The target was an HTH arsR-type domain-containing protein from Spirochaetia.

Target sequence: MHSPVEDCKALADNTRYDIVRLLLEHECCVGCLSRRLGVTISAISQHLKVLKEVDLVISEKRGYYTHYTVDRSRLVEMGESLISLAQTKRELSSCTHMERRRHQCSKKEEMGCISSKRTT

Starting minibinder sequence: PSKEEIAEIMIEILRQALDSGDKEIAEIVVYAFADYLVENLSSEELQSESFQEVLSLMDELEALIESQ

Predicted structure:
């Protein structure tokens, strides 16, 4: 299982994002990606390795050349992770920077109370 | 062989392909080596000095392929 942070890091590059876009539209070898993006084959290889490490790109040998495609279900998983993050429920005791603390709020230790203080 | 030994062999092949000036050989070598790097090395291993030299020589070979 890949962490959402590692997944985001893999896509956090203009060239890698464009590689993914092209591979969703076409099966390409490194030469095709190089010509379409104006990037050297060695740079394409490095980017493809990063994408393969998060299982986003699949290689398949087609005769003399290796072709690459995107694992669409992996990309969907990445998107679902971001949607899930956006749906994080707000805690009732979230930071209330303008809220004045009163003495009566002491002695309660609650998980998830951001404004709470630990009483020792 | 160790990854360092493999890199040394790749460097020698790349240099010989460059010296030959043969665009067909150059294309074969560049594509084969790109395939090897993607399939067999981690991103960390690619950052080593020896594999950075491999990548640099591949760039030179690609320039040969594209020359008139």
């Amino acid at each position: 299982m890949h962490s959402p942070v590692e997944d985001c890091k893999a896509l956090a590059d203009n060239t890698r994002y464009d590689i993914v876009r092209l591979l969703l539209e076409h099966e390409c070898c490194v030469g095709c990606l190089s010509r379409r993006l104006g990037v050297t084959i060695s740079a394409i290889s490095q980017h493809l390795k990063v994408l393969k490490e998060v299982d986003l790109v699949i290689s398949e040998k087609r005769g003399y050349y290796t072709h690459y495609t995107v694992d669409r279900s992996r990309l969907v998983e990445m998107g679902e992770s971001l949607i899930s993050l956006a749906q994080t429920k707000r805690e009732l005791s979230s930071c209330t920077h303008m809220e004045r603390r009163r003495h009566q709020c002491s002695k309660k230790e609650e998980m998830g109370c951001i404004s709470s203080k630990r009483t020792t | 062989p160790s990854k360092e030994e493999i890199a040394e062999i790749m460097i020698e092949i790349l240099r010989q392909a460059l010296d030959s000036g043969d665009k067909e050989i150059a294309e074969i070598v560049v594509y084969a080596f790109a395939d090897y790097l993607v399939e067999n090395l981690s991103s960390e291993e690619l950052q080593s000095e020896s594999f950075q030299e491999v990548l640099s020589l591949m760039d030179e070979l690609e320039a040969l392929i594209e020359s008139q």

All structures, and all judgments of stronger, weaker or unchanged binding, were computed rather than measured.

The first round introduced I28D into the binder's second helix, and predicted engagement of the target persisted essentially unchanged. Ile28 had rested against target Tyr64, whereas the aspartate formed a hydrogen bond with it. Tyrosine can partner both nonpolar and polar groups, so one interaction may have compensated for the other. The starting sequence remained the best design so far.

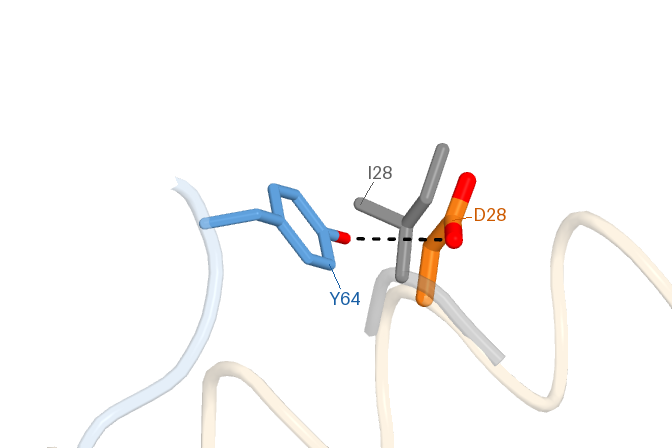
The I28D substitution beside target Tyr64, with the old side chain in gray, the new one in orange and the target in blue. The close-ups each come from a single predicted structure, whose polar contacts are dashed; the discussion ignores those that don't recur across predictions.

The effect of E39R, farther along that helix, on modelled binding was detrimental. Glu39 had formed a salt bridge with target Lys52 and a hydrogen bond with target Ser59; arginine only grazed the target's Lys49, Ser59 and Thr66. The salt bridge from binder Asp35 to target Lys61 also disappeared. A positive side chain was probably a poor match for this lysine-rich surface, and glutamate stayed.

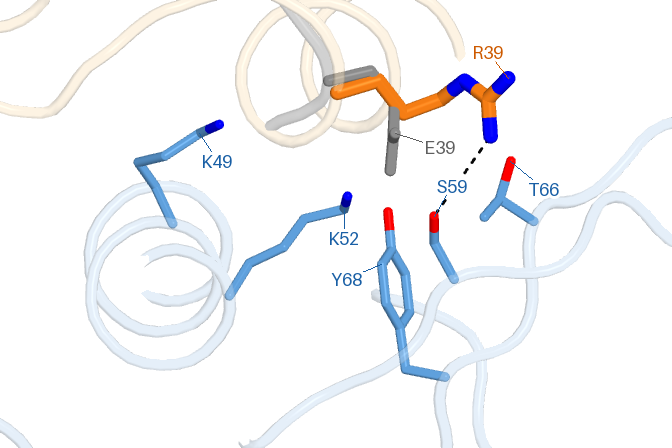
E39R with target Lys49, Lys52, Ser59 and Thr66.

As a result of E62D, in the third helix, predicted affinity was neither appreciably gained nor lost. Glu62 had lain against target Thr40 and Ile41, hydrogen bonding to the latter's backbone and to target Ser34. The shorter aspartate kept the Ile41 packing and formed a salt bridge with target Arg35, while binder Gln47 and Gln52 gained hydrogen bonds to target Gln46. Gains and losses apparently balanced, and the substitution was not kept.

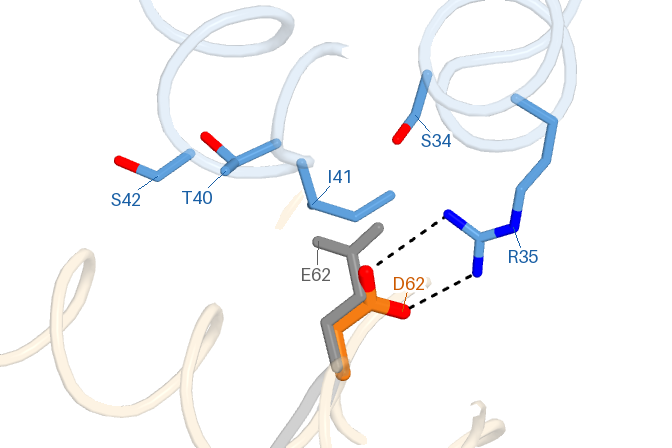
E62D with target Ser34, Arg35, Thr40 and Ile41.

A34T, in the second helix, was predicted to make the binder stick less tightly. Threonine preserved alanine's contact with target Val30 and added a hydrogen bond to target Ser45, but binder Asp59 lost its bond to target Ser42. A branched, polar side chain costs more to desolvate and suits a helix less well than alanine, which may have outweighed the new bond. Alanine was retained.

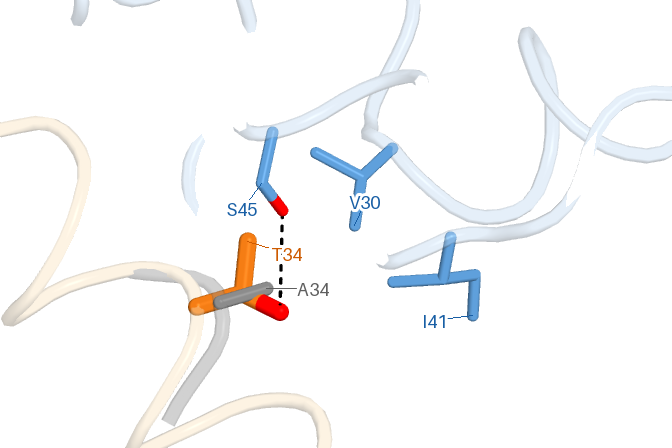
A34T with target Val30, Ile41 and Ser45.

The fifth round combined Y31Q, D35Y, N40Q and Q52D: a worse binder by prediction. Binder Tyr31 had covered target Val30, Gly31, Ile41 and Tyr65, whereas glutamine lay against target Tyr64 and Tyr65. Tyrosine at binder position 35 replaced a salt bridge to target Lys61 and a hydrogen bond to target Thr66 with packing alone. Binder positions 40 and 52 lost only marginal contacts. Reduced nonpolar coverage and lost charge pairing were both plausible costs, but could not be separated. The set was discarded.

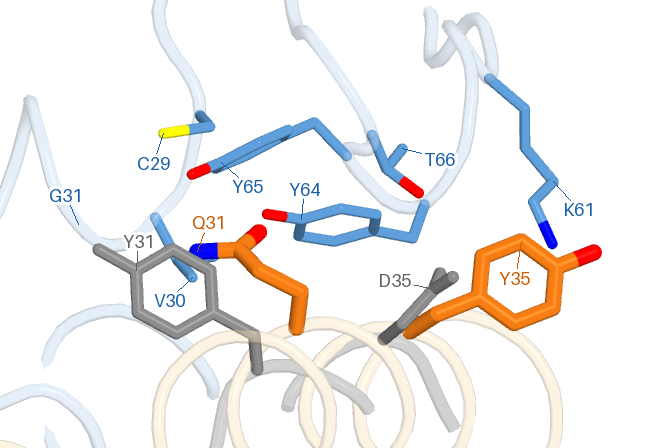
Y31Q and D35Y with target Val30, Gly31, Lys61, Tyr64, Tyr65 and Thr66.

With Y31R, L37M, E39M and E62K together, computed engagement of the target waned sharply. The binder could not be placed reliably, so its new contacts were unknown. Leu37 had hardly met the target, but the other substitutions removed the Tyr31 ring, the acid paired with target Lys52, and the acid bonded to the backbone of target Ile41. The strong shift toward positive charge may have been unwelcome at a site bearing several lysines. None was carried forward.

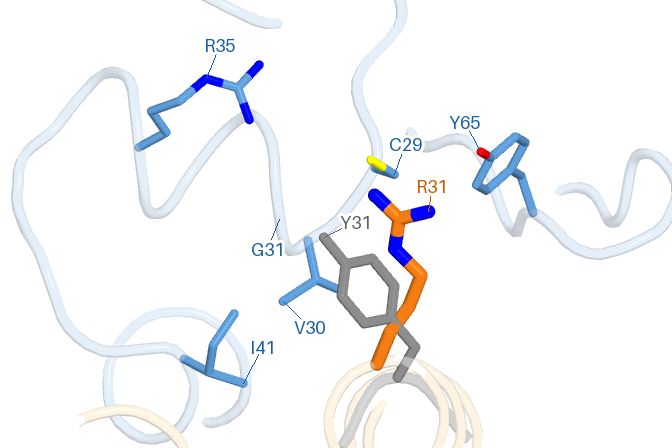
Y31R with target Val30, Gly31, Arg35, Ile41 and Tyr65.

The joint effect of Y31E, S42G, S43E and L55K on predicted binding was severely detrimental, and again no dependable arrangement of the complex emerged. Charged groups replaced binder Tyr31 and Leu55, the latter having leaned on target Ser42 and Gln46. In the binder's loop, glycine could have added flexibility, while glutamate replaced a serine that had bonded to the acidic target Glu53. Charge burial or repulsion might explain the loss, although no single substitution could be blamed. The starting design stood.

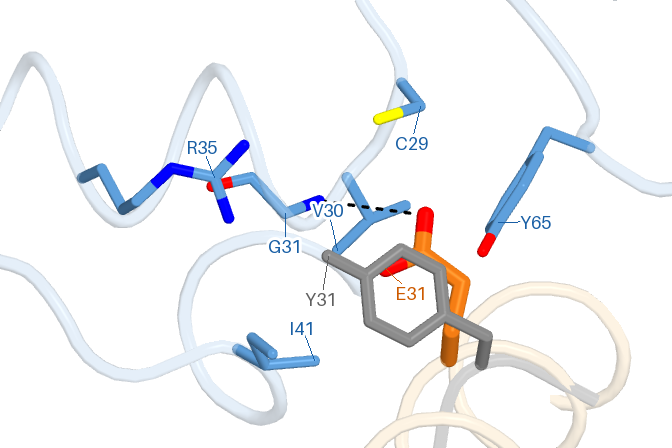
Y31E with target Val30, Gly31, Arg35, Ile41 and Tyr65.

As a result of D35F, in the second helix, predicted affinity fell. Phenylalanine rested on target Thr66 but could reproduce neither aspartate's hydrogen bond to that residue nor its salt bridge to target Lys61. In keeping with the earlier set containing D35Y, this suggested that an aromatic ring was a poor exchange for a small acid beside the target's strands. Aspartate stayed.

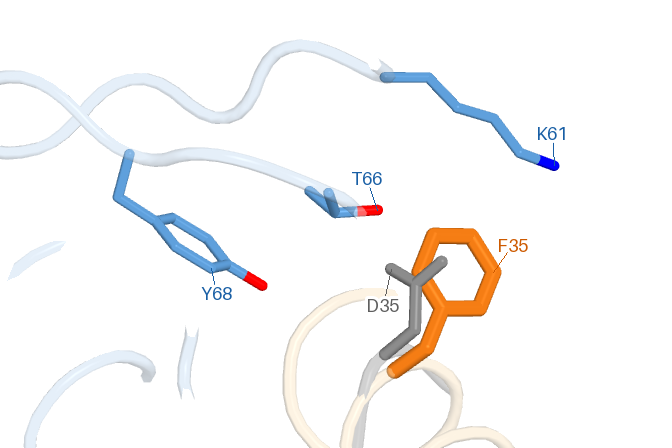
D35F with target Lys61, Thr66 and Tyr68.

Put simply, Q52R made the modelled binder stick to the target more tightly. Gln52, in the third helix, had only brushed target Gln46, and arginine made no persistent contact with the target. The contacts therefore did not explain the improvement. This variant became the best design so far and the basis of the next round.

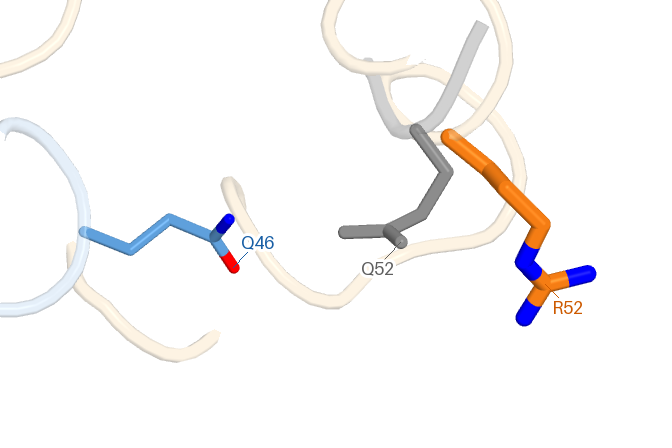
Q52R with target Gln46.

The tenth round added V30L in the second helix: a better binder by computation. Both valine and leucine packed against target Ile41, so no new partner was recruited. Leucine reaches farther and is more comfortable in a helix, and it may have fitted this nonpolar contact more closely or steadied the helix. V30L was carried forward with Q52R.

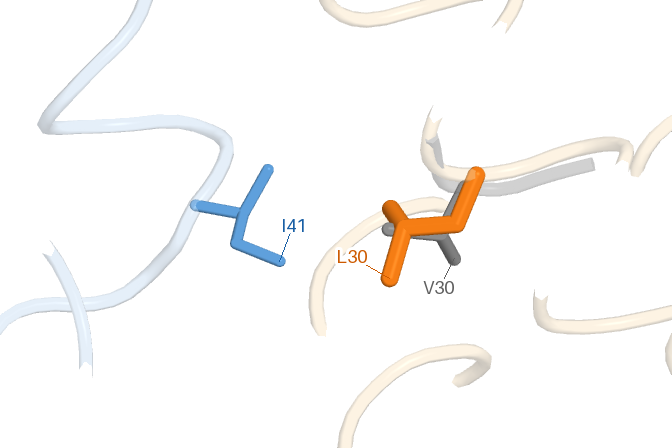
V30L with target Ile41.

Engagement of the target by the S43W variant was predicted to wane. Tryptophan at this loop position kept the backbone hydrogen bond to target Glu53 and reached target Gln46 and Val50, but the bond from the serine side chain to Glu53 was gone. Farther away, binder Tyr31 exchanged packing on target Val30 for a hydrogen bond to target Arg35. The added bulk apparently did not repay the lost bond and rearranged contacts, and serine remained.

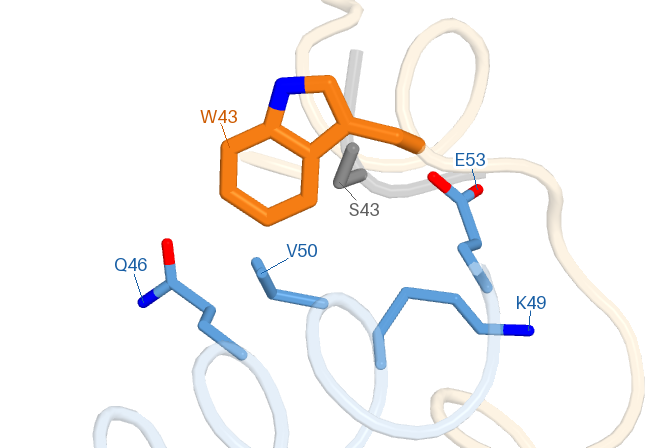
S43W with target Gln46, Lys49, Val50 and Glu53.

The computed effect of Y31W on binding was unfavorable. Tryptophan still met target Gly31 and Tyr65 and reached target Cys29, but it gave up tyrosine's contacts with target Val30 and Ile41. The larger ring may have been unable to settle against those aliphatic side chains. The substitution was dropped.

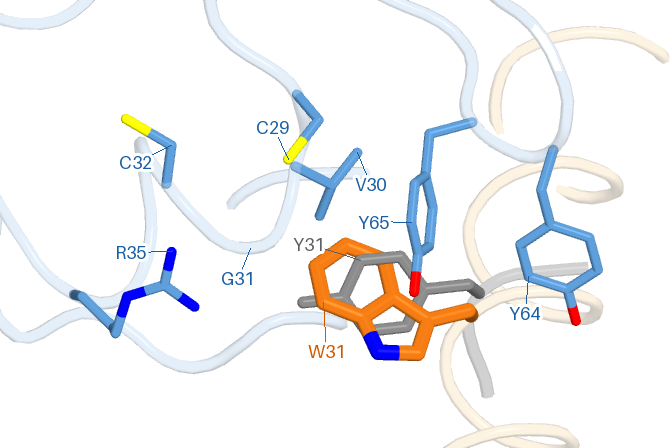
Y31W with target Cys29, Val30, Gly31 and Tyr65.

As a result of E62Q, expected affinity stayed about level. Glutamine preserved the hydrogen bonds to target Ser34 and the backbone of target Ile41, and still packed against Ile41, though no longer against target Thr40. Since a neutral amide of similar length served about as well, the negative charge seemed dispensable here. The best design so far kept its glutamate.

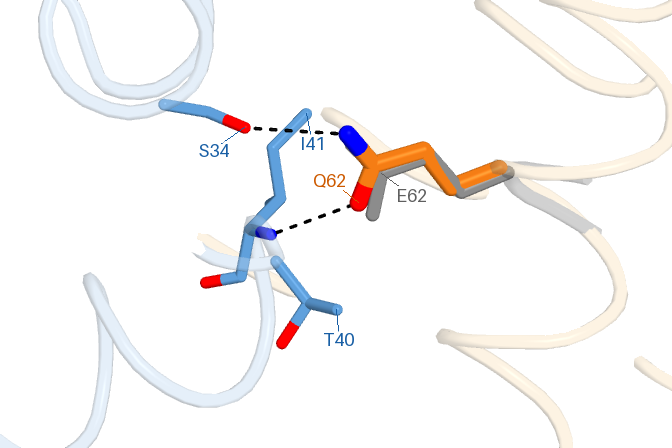
E62Q with target Ser34, Thr40 and Ile41.

L46M, in the loop between the second and third helices, was predicted to leave the binder sticking much as before. Leucine had lain against target Gln46 and Lys49, polar residues whose methylene groups offer some nonpolar surface. Methionine kept those contacts and extended to target Ser45, while binder Asp59 lost a hydrogen bond to target Thr40. The extra reach brought no evident net benefit and was not adopted.

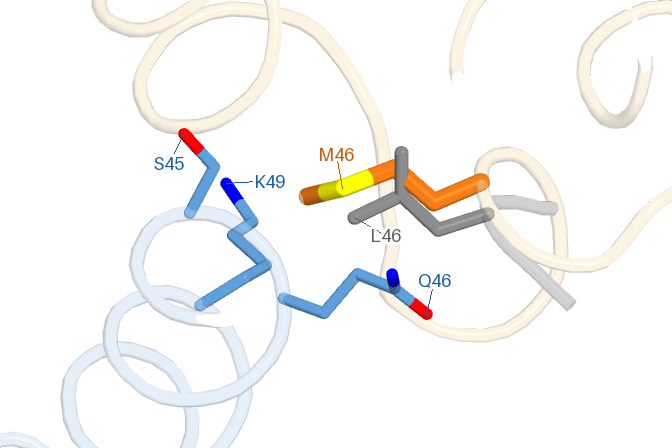
L46M with target Ser45, Gln46 and Lys49.

The fifteenth round combined Y31V, A32G, L41V and L46F: a better binder by prediction. In the second helix, Val31 retained contact with target Val30 and Tyr65 but not Gly31 or Ile41. Binder Gly32 lightly touched target Tyr64, with which binder Ile28 gained packing and a backbone hydrogen bond, while binder Asp35 lost a hydrogen bond to target Thr66. In the loop, Val41 preserved the backbone bond to target Lys49, and Phe46 took over leucine's contacts with target Gln46 and Lys49.

Smaller residues at binder positions 31 and 32 may have let the helix approach target Tyr64 more closely, but no substitution was tested alone. All four joined the best design so far.

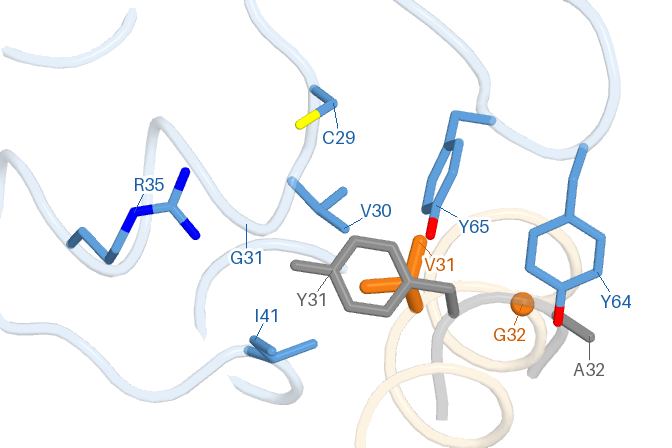
Y31V and A32G with target Val30, Gly31, Ile41, Tyr64 and Tyr65.

Modelled engagement by the E62H variant persisted with little change. Like glutamate, histidine lay against target Thr40 and Ile41 and hydrogen bonded to the Ile41 backbone, although binder Leu55 lost contact with target Ser42. Position 62 thus appeared to accept varied polar side chains, all of which had maintained contact with target Ile41. Histidine was not carried forward.

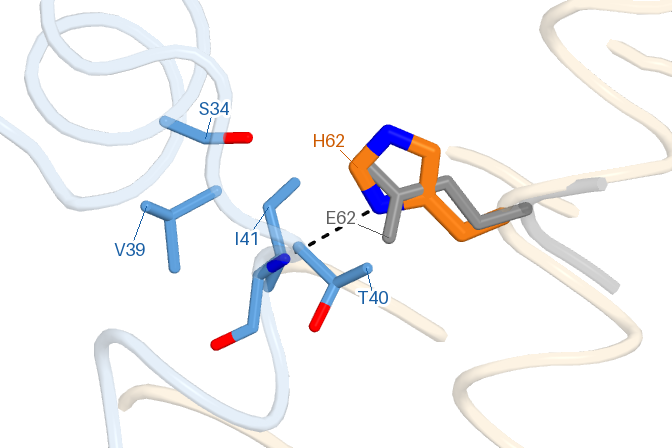
E62H with target Ser34, Thr40 and Ile41.

The effect of F46V on predicted binding was roughly neutral. The smaller loop residue still met target Gln46 but no longer packed against target Lys49, and binder Gly32 gained a backbone hydrogen bond to target Tyr64. This suggested that the aromatic ring was not essential to the gain in the fifteenth round. Phenylalanine nevertheless stayed.

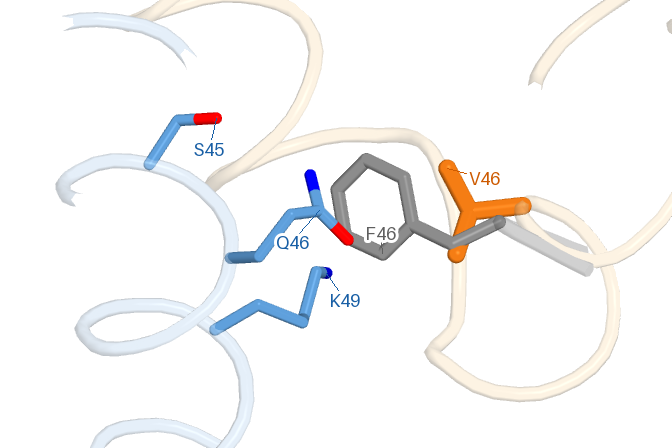
F46V with target Ser45, Gln46 and Lys49.

As a result of A34T, E39R, F46M and R52H together, much predicted affinity was lost. Thr34 packed against target Val30, Ile41 and Ser45, and Arg39 forfeited the salt bridge to target Lys52 and the hydrogen bond to target Ser59. Met46 kept phenylalanine's partners, and His52, like arginine, had no lasting contact. Binder Val31 also parted from target Val30, and binder Asp35 lost its bonds to the target's Tyr68 and Thr66 backbone. A34T and E39R had each been unfavorable alone, making them likely contributors, although removing Arg52 may also have mattered. The set was rejected.

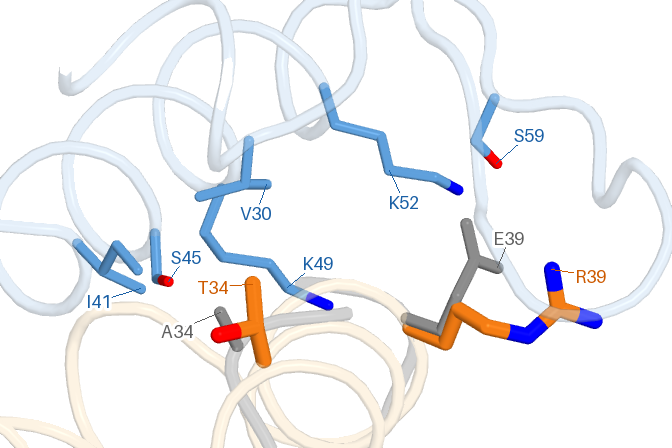
A34T and E39R with target Val30, Ile41, Ser45, Lys52 and Ser59.

I28D, now tried on the best design so far, was expected to leave the binder sticking about as tightly as before. Aspartate kept both the packing against target Tyr64 and the backbone hydrogen bond to it. A main-chain bond requires no particular side chain, which may have contributed to a tolerance already seen in the first round. Isoleucine was retained.

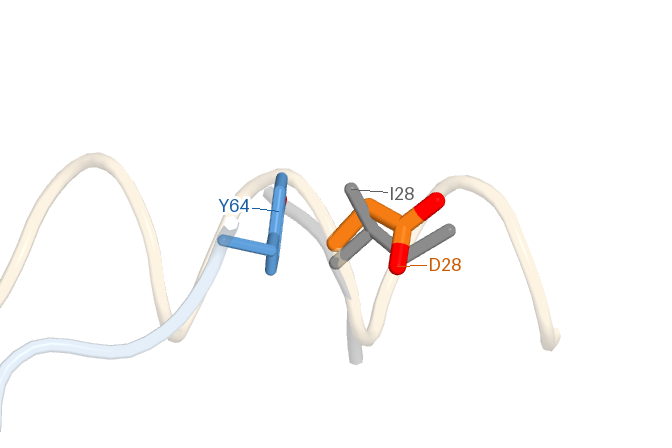
I28D with target Tyr64.

The best design overall came from the fifteenth round and carried V30L, Y31V, A32G, L41V, L46F and Q52R. It was predicted to bind far better than the starting minibinder, and its interface was modelled with confidence.

Final sequence: PSKEEIAEIMIEILRQALDSGDKEIAEIVLVGFADYLVENVSSEEFQSESFREVLSLMDELEALIESQ

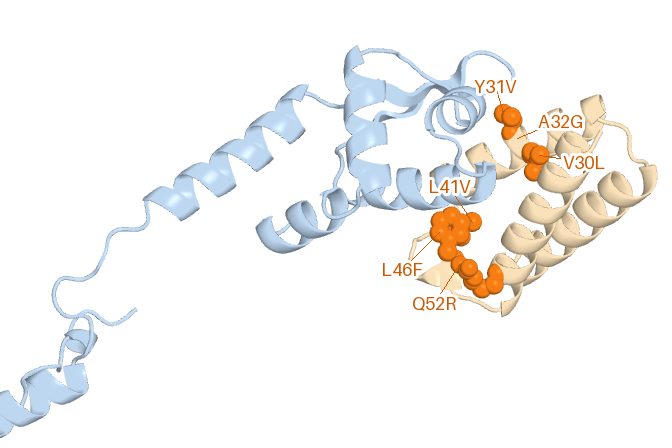
The final complex, with the target in pale blue, the binder in pale orange and the side chains that differ from the start as orange spheres.

Taken together, the predictions favored modestly sized nonpolar residues against the target's Val30, Ile41 and Tyr65: leucine at binder position 30, alanine at 34, and valine at 31, the last tested only in a set that included glycine at 32. Facing the target's strands and Lys52, they favored the binder's acidic Asp35 and Glu39, and opposite target Glu53, the small hydrogen-bonding Ser43. Binder Val38 against target Ser45, Leu48 and Tyr68, binder Leu55 and Met58 against target Ser42, and binder Asp59 bonded to target Thr40 and Ser42 also carried the interface, though none was varied alone. Backbone bonds from binder positions 28 and 41 reached target Tyr64 and Lys49, respectively.

The predictions allowed isoleucine or aspartate at binder position 28, several hydrophobic residues at 46 and several polar ones at 62, and preferred arginine to glutamine at 52 for no visible reason. They disfavored tryptophan at 31 or 43, threonine at 34, an aromatic ring at 35, charge reversal at 39, and combinations that put charges in place of the packing residues at 31 and 55.